The target was a metalloregulator ArsR/SmtB family transcription factor from Corynebacterium.

Target sequence: MSAPTRTSELPVERSLNSHHLSPHESAAIAAAFKVLGDPTRLRLLSLVASDSSMSSAQLEEILEISQPTVSHHLKKLHEVGLIHRYQQGRRVRYTISDEQFAHLARLLMP

Starting minibinder sequence: SFLRRLRSAARSSRDPGEFAISIAYIALELLARGEISEEKAARVFSFLESVLESGDVDPEEFWRRLEELLS

Co-folded model of the target and the binder:
């Protein structure tokens, strides 16, 4: 209910504009870049961005990779906050975290 | 061009973190437009991770390595 939580860009912007990141902030950003540094994971991310209703089985088929591999990539993306995971009936679905991508973009537009 | 946009971002940045974040945004935008491949974008993100971890950025070496990744 607090309006200040919607101003998350201010604390991050101040940190980056001060010519230093806290060790925590630097580690979090580096972890996100590490996750994005995989071309298969980027392809998977693009598919999720284009169709949030896509199942893991569809991702397996389109990317021609095994279920454990798809599960691994989705877990990595979820751990760094780039996708959300939610239950839809008996299936698990994934959506892009617009908040995390907006956060990264806002760091570039002070 | 892609390199021109990167040079503009580098001129506006004060430290390695700002460089890395600026380049990441441009890389994501170009990937979304289909102007670079997932393979090249992944190489850029891996390079940016290493820049953040080292904290040491020589602008001329940064450009040289980035051009190699994108060639």
């Amino acid at each position: 209910m607090s309006a200040p939580t919607r101003t998350s860009e201010l604390p991050v912007e101040r940190s980056l504009n001060s010519h230093h990141l806290s060790p925590h902030e630097s580690a979090a950003i580096a972890a996100a870049f590490k996750v994005l540094g995989d071309p298969t994971r980027l392809r998977l991310l693009s598919l999720v961005a284009s169709d949030s209703s896509m199942s893991s089985a569809q991702l397996e088929e389109i990317l021609e990779i095994s279920q454990p591999t798809v599960s691994h990539h989705l877990k990595k993306l979820h751990e760094v906050g780039l996708i959300h995971r939610y239950q839809q009936g008996r299936r698990v679905r994934y959506t892009i975290s617009d908040e995390q991508f907006a956060h990264l973009a806002r760091l570039l537009m002070p | 061009s892609f390199l021109r946009r990167l040079r503009s971002a580098a001129r506006s940045s004060r430290d390695p973190g700002e460089f890395a974040i600026s380049i990441a945004y441009i890389a994501l935008e170009l990937l979304a437009r289909g102007e670079i491949s997932e393979e090249k974008a992944a190489r850029v993100f891996s390079f940016l991770e290493s820049v953040l971890e080292s904290g040491d950025v020589d602008p001329e070496e940064f450009w040289r390595r980035l051009e190699e990744l994108l060639s």

All structures and binding changes described here were predicted by computation, and none was observed experimentally.

## Mutant 1: positions 22 and 49

Changing S to W at position 22 and E to W at position 49 had a strongly negative predicted effect. Binder S22 had only grazed target L108, while E49 lay against target A30, F33 and K34. The mutant could not be placed reliably on the target. The bulky indoles may have crowded the interface, but neither was tested alone. The starting design remained the reference.

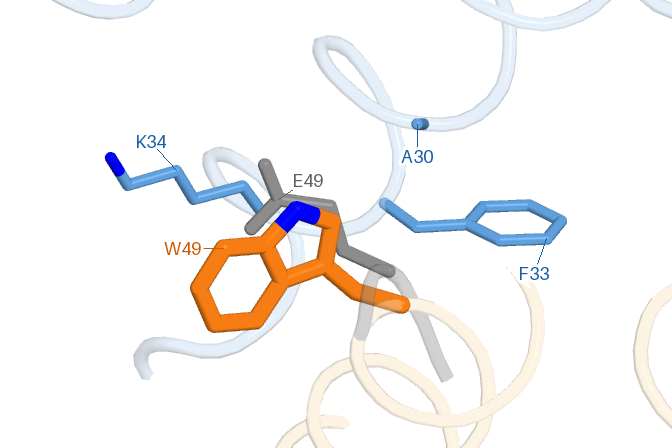
E to W at position 49 near target A30, F33 and K34, with the old side chain in gray, the new in orange and target residues in blue. Each close-up shows one of several predicted models, with close polar atoms joined by dashes; some don't hold up in repeat predictions, and the text doesn't count them.

## Mutant 2: positions 17 and 21

With G to Y at position 17 and I to Y at position 21, computed binding went down. In the binder's second helix, Y17 lost glycine's faint contact with target L21. Y21 kept isoleucine's contact with target L108 but exchanged L107 for L21, and the binder shifted. One or both rings may have been too large for this patch.

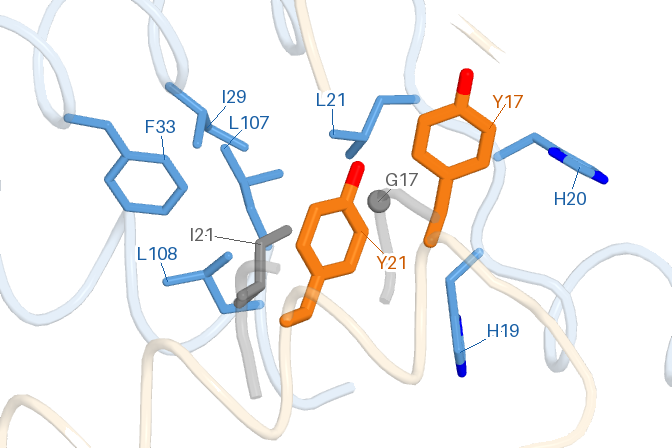
G to Y at position 17 and I to Y at position 21, near target L21, L107 and L108.

## Mutant 3: position 45

F to L at position 45 sent computed binding sharply down. From the binder's third helix, F45 had rested against target F33, L36 and L42, and its replacement left no dependable bound arrangement. Leucine is also hydrophobic, so this nonpolar patch probably needed the size and flat shape of the ring.

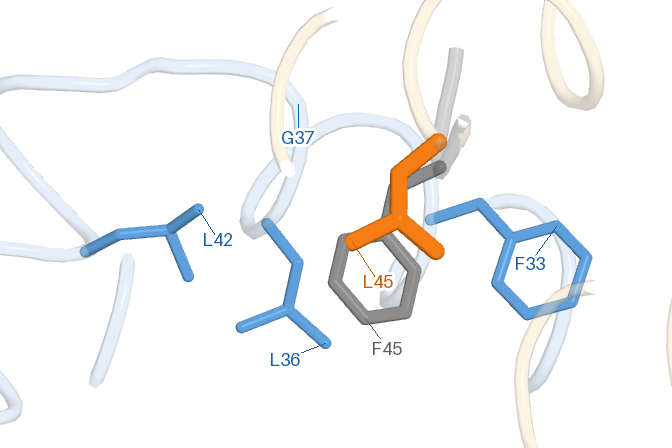
F to L at position 45, with target F33, L36, G37 and L42.

## Mutant 4: position 42

The predicted effect of A to G at position 42 was negative. Binder A42 had fitted against target G37, D38 and P39, whereas glycine only brushed L36, G37, D38 and L42 in a shifted complex. Removing the methyl group likely loosened the packing and may have made the third helix less stable.

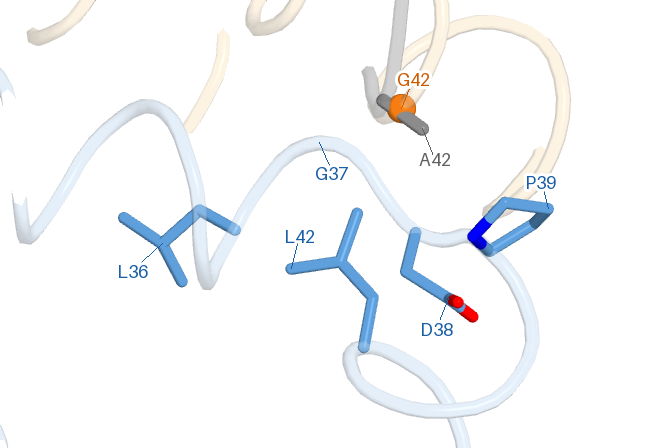
A to G at position 42, beside target G37, D38 and P39.

## Mutant 5: position 52

Computed binding went up with L to I at position 52. The isoleucine, in the third helix, retained leucine's contacts with target I29, A30 and F33 and added S26. As the binder moved, its I21 reached target F33 and its S46 lost a hydrogen bond to the backbone of target G37. Branching nearer the backbone apparently suited this face of the target helix. This mutant became the reference.

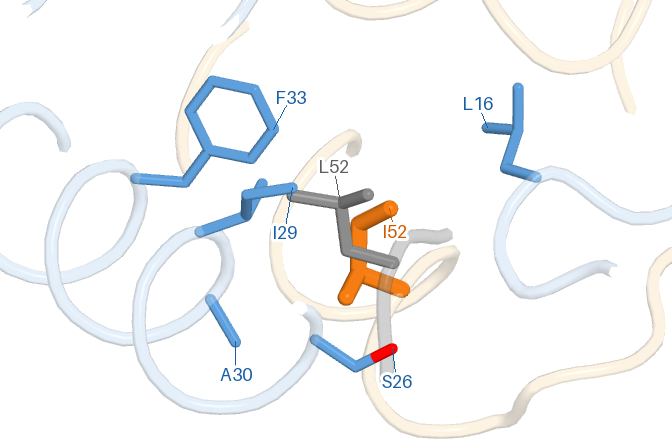
L to I at position 52 near target S26, I29, A30 and F33, with the old binder superimposed on the new pose.

## Mutant 6: position 45

For F to T at position 45, the predicted effect was large and negative. The ring's packing against target F33, L36 and L42 gave way to an uncertain placement of the binder. Small, polar threonine presumably could not cover this patch, reinforcing the inference from leucine.

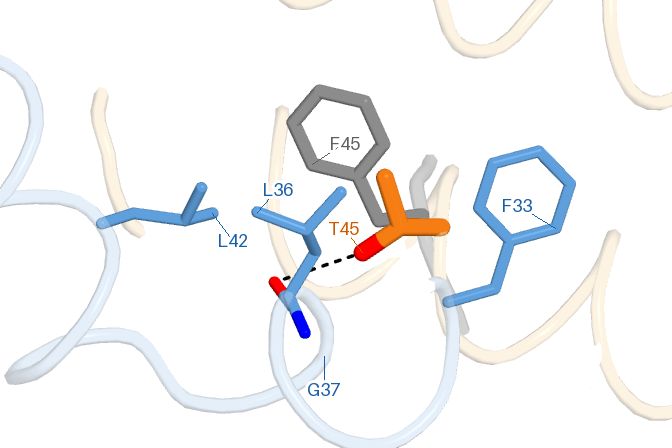
F to T at position 45, facing target F33, L36 and L42.

## Mutant 7: position 62

Changing F to I at position 62 brought computed binding down. Neither residue, in the fourth helix, held a stable target contact. Nevertheless, binder I21, L28 and L31 lost target F33, F101 and L42, respectively, while binder Y25 gained target M109 and S46 recovered its hydrogen bond. F62 may have helped position the interface from within the binder.

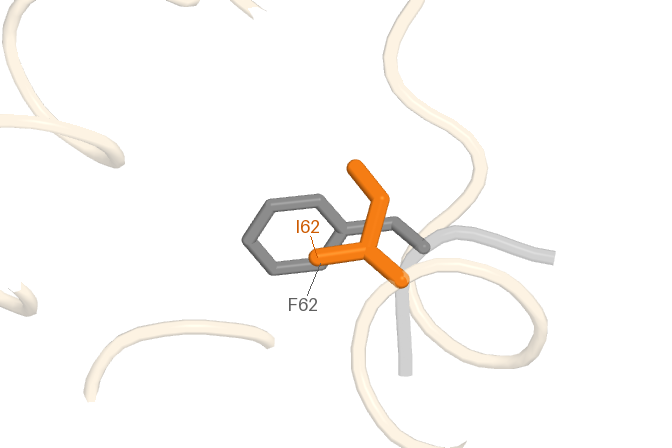
F to I at position 62, with the old binder overlaid on the new pose and no target residue near enough to draw.

## Mutant 8: positions 19 and 24

Together, F to V at position 19 and A to L at position 24 left computed binding essentially unchanged. Position 19 had no lasting target contact either way. The binder moved, and its positions 21 and 24 both lost target F33. Binder D15 and F62 gained target P110 and S15, respectively, and binder W63 hydrogen-bonded to the backbone of target R14. Gains may have offset losses, and the edits were not kept.

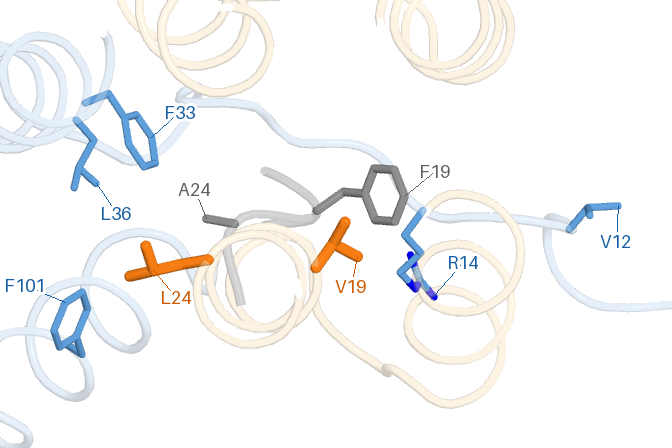
F to V at position 19 and A to L at position 24, with target R14, F33, L36 and F101.

## Mutant 9: position 10

A to R at position 10 had a negative predicted effect. Neither side chain, in the first helix, engaged the target consistently, but the binder shifted and its I21 separated from target F33. Any influence of the long, charged arginine therefore seemed indirect.

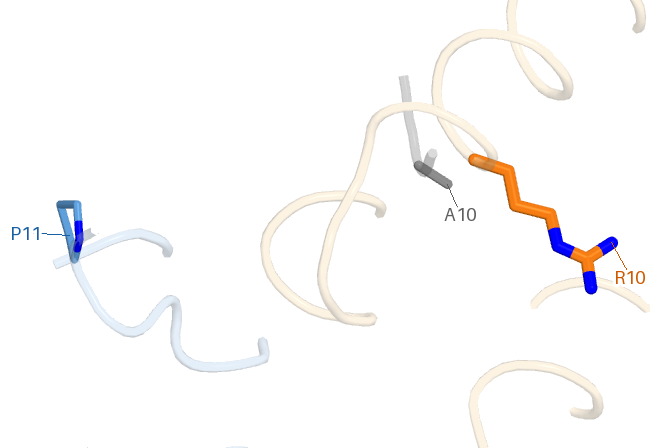
A to R at position 10, near target P11.

## Mutant 10: position 48

Computed binding went far down with L to E at position 48. Binder L48 had leaned on target F33, and the mutant had no well-defined position on the target. Burying a carboxylate against an aromatic ring, away from water, was probably too costly.

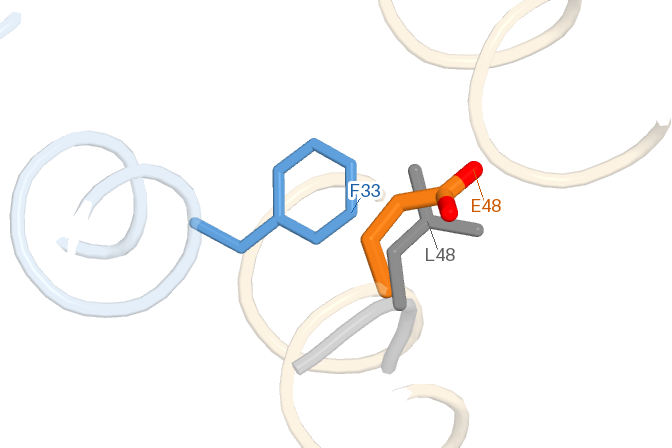
L to E at position 48 beside target F33, with the mutant overlaid on the earlier design's pose.

## Mutant 11: positions 20 and 21

Combining A to L at position 20 with I to A at position 21 gave a positive predicted effect. Binder A20 had scarcely reached target F33, whereas L20 settled against target loop residue L16. Binder I21 had contacted target F33, L104 and L108, while A21 met L108 and M109. In the shifted complex, binder D15 and P16 gained target P110 and L16, respectively. Redistributing bulk along the second helix may have improved the fit, though neither edit was isolated. Both joined the reference.

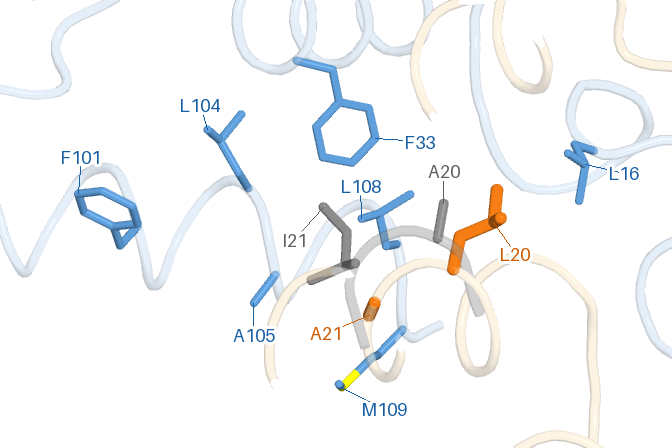
A to L at position 20 and I to A at position 21, among target L16, F33, L108 and M109.

## Mutant 12: position 18

E to K at position 18 was about neutral for computed binding. Binder E18 had lightly touched target L108 and M109. K18 formed a backbone-to-backbone hydrogen bond with L108, which requires no particular side chain, and binder P59 lost target V12. Charge seemed to matter little here, and the reference kept glutamate.

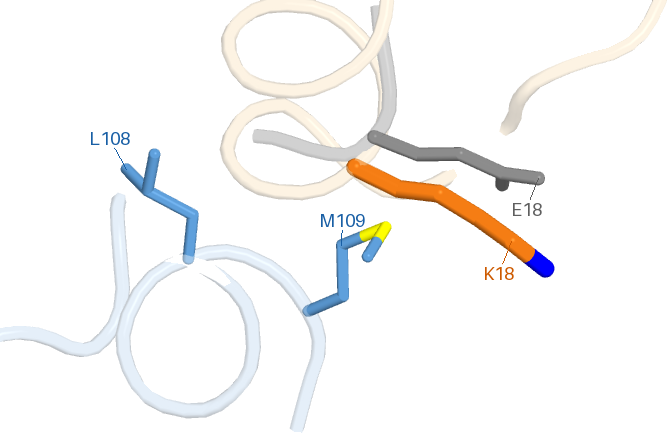
E to K at position 18, next to target L108 and M109.

## Mutant 13: position 10

After A to S at position 10, computed binding went down. Alanine's marginal contacts with target L10 and P11 disappeared, as did that between binder P59 and target V12. These small losses did not clearly explain the result. Given the arginine outcome, compact, helix-favoring alanine may have suited the site best.

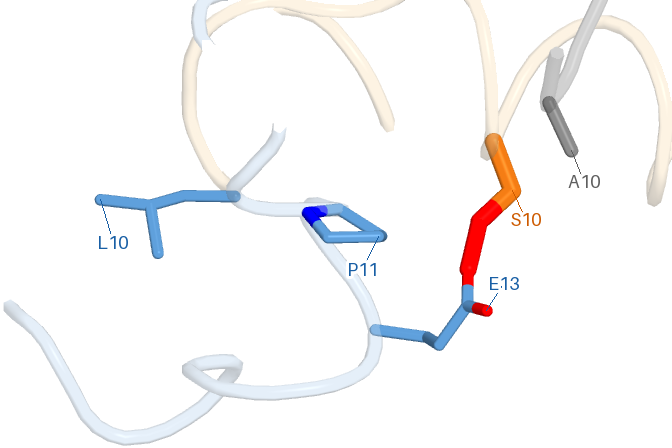
A to S at position 10, with target L10, P11 and E13.

## Mutant 14: position 17

G to V at position 17 produced a strongly negative predicted effect. Glycine had skimmed target H20 and L108, whereas valine pressed against H19 and L21. Binder D15 and P59 lost target P110 and V12, respectively. A branched side chain may have obstructed a close approach, despite making contacts of its own.

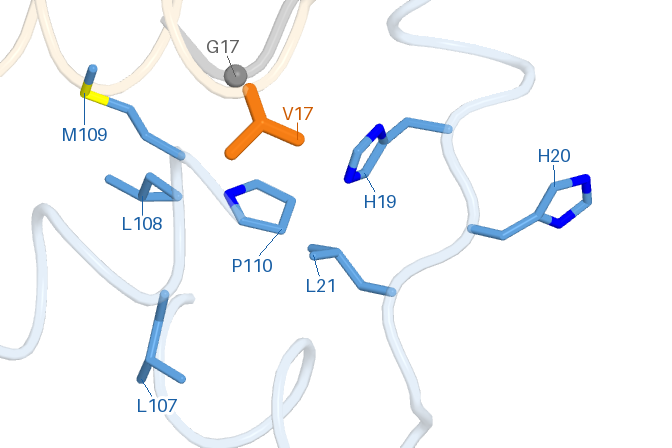
G to V at position 17, near target H19, H20, L21 and L108.

## Mutant 15: position 42

Changing A to L at position 42 drove computed binding steeply down. Alanine had nestled against target G37, D38 and P39, but leucine yielded no reliable complex. Since glycine had also fared worse, the site appeared to reward a methyl group while lacking room for much more.

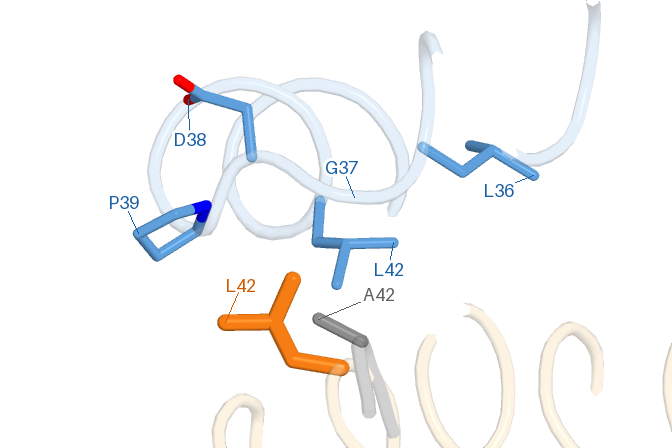
A to L at position 42, opposite target G37, D38 and P39.

## Mutant 16: position 48

The predicted effect of L to V at position 48 was strongly negative. Valine still contacted target F33, but the binder moved, and its I52 and P59 lost target A30 and E13, respectively. Hydrophobicity alone seemed insufficient, and leucine's longer reach or greater helix preference probably mattered.

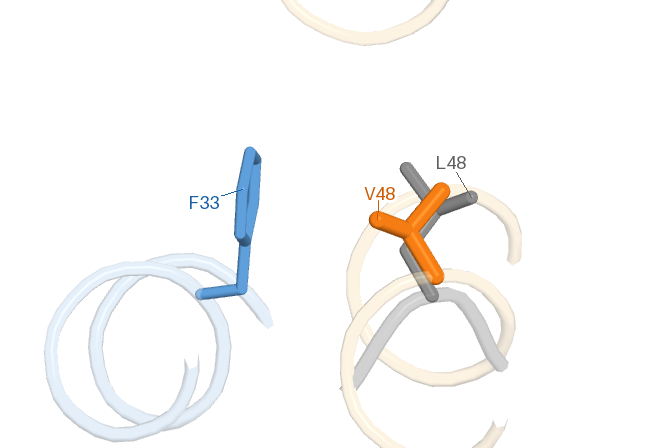
L to V at position 48, alongside target F33.

## Mutant 17: position 16

With P to I at position 16, computed binding went up. At the start of the second helix, proline had contacted target R14 and L16, whereas isoleucine lay against V12 and L16. Pairing with two nonpolar loop residues plausibly outweighed the separation of binder D15 from target P110 and binder P59 from target V12. The edit was retained.

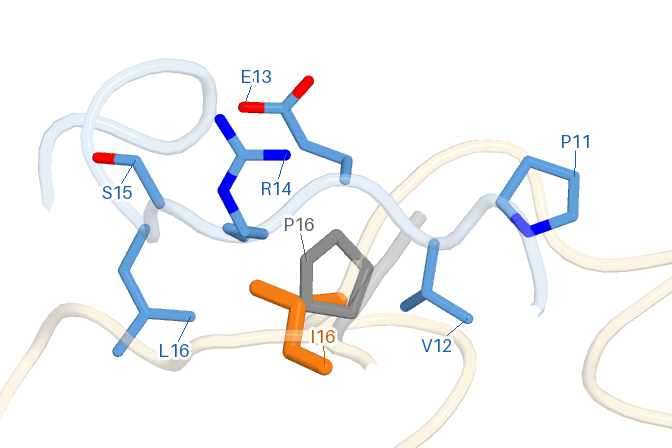
P to I at position 16, with target V12, R14 and L16.

## Final design and target preferences

Mutant 17 was the best design overall, with computed binding far above that of the start. It carried P to I at position 16, A to L at position 20, I to A at position 21 and L to I at position 52.

Final sequence: SFLRRLRSAARSSRDIGEFLASIAYIALELLARGEISEEKAARVFSFLESVIESGDVDPEEFWRRLEELLS

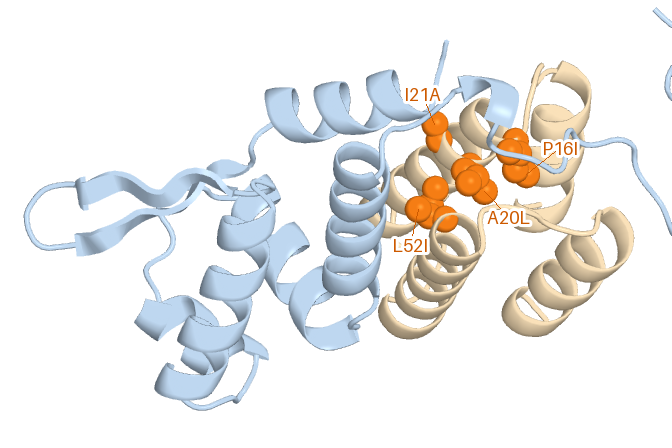
The whole final complex, with the target in pale blue, the binder in pale orange and side chains that differ from the start as orange spheres.

The predictions favored a hydrophobic core around target F33, which binder A24, F45, L48, E49 and I52 all contacted. The preferred side chains were an aromatic ring at 45, leucine at 48 and isoleucine at 52, with alanine at 42 against target G37 to P39. Binder L31, E38 and E39 covered the area around target P39 and L42, and binder Y25 and L28 met target F101, although these five were never edited.

Early in the binder's second helix, the predictions favored isoleucine at 16 against target V12 and L16, and leucine at 20 paired with alanine at 21, the latter facing target L108 and M109. Position 18 tolerated either charge, and in the final design E18 made the same backbone hydrogen bond as lysine had.

The predictions argued against shrinking binder F45, shortening or charging L48, resizing A42, adding bulk at G17 and placing tryptophans at both 22 and 49. They also favored keeping binder A10 and F62, even though these made little or no contact with the target.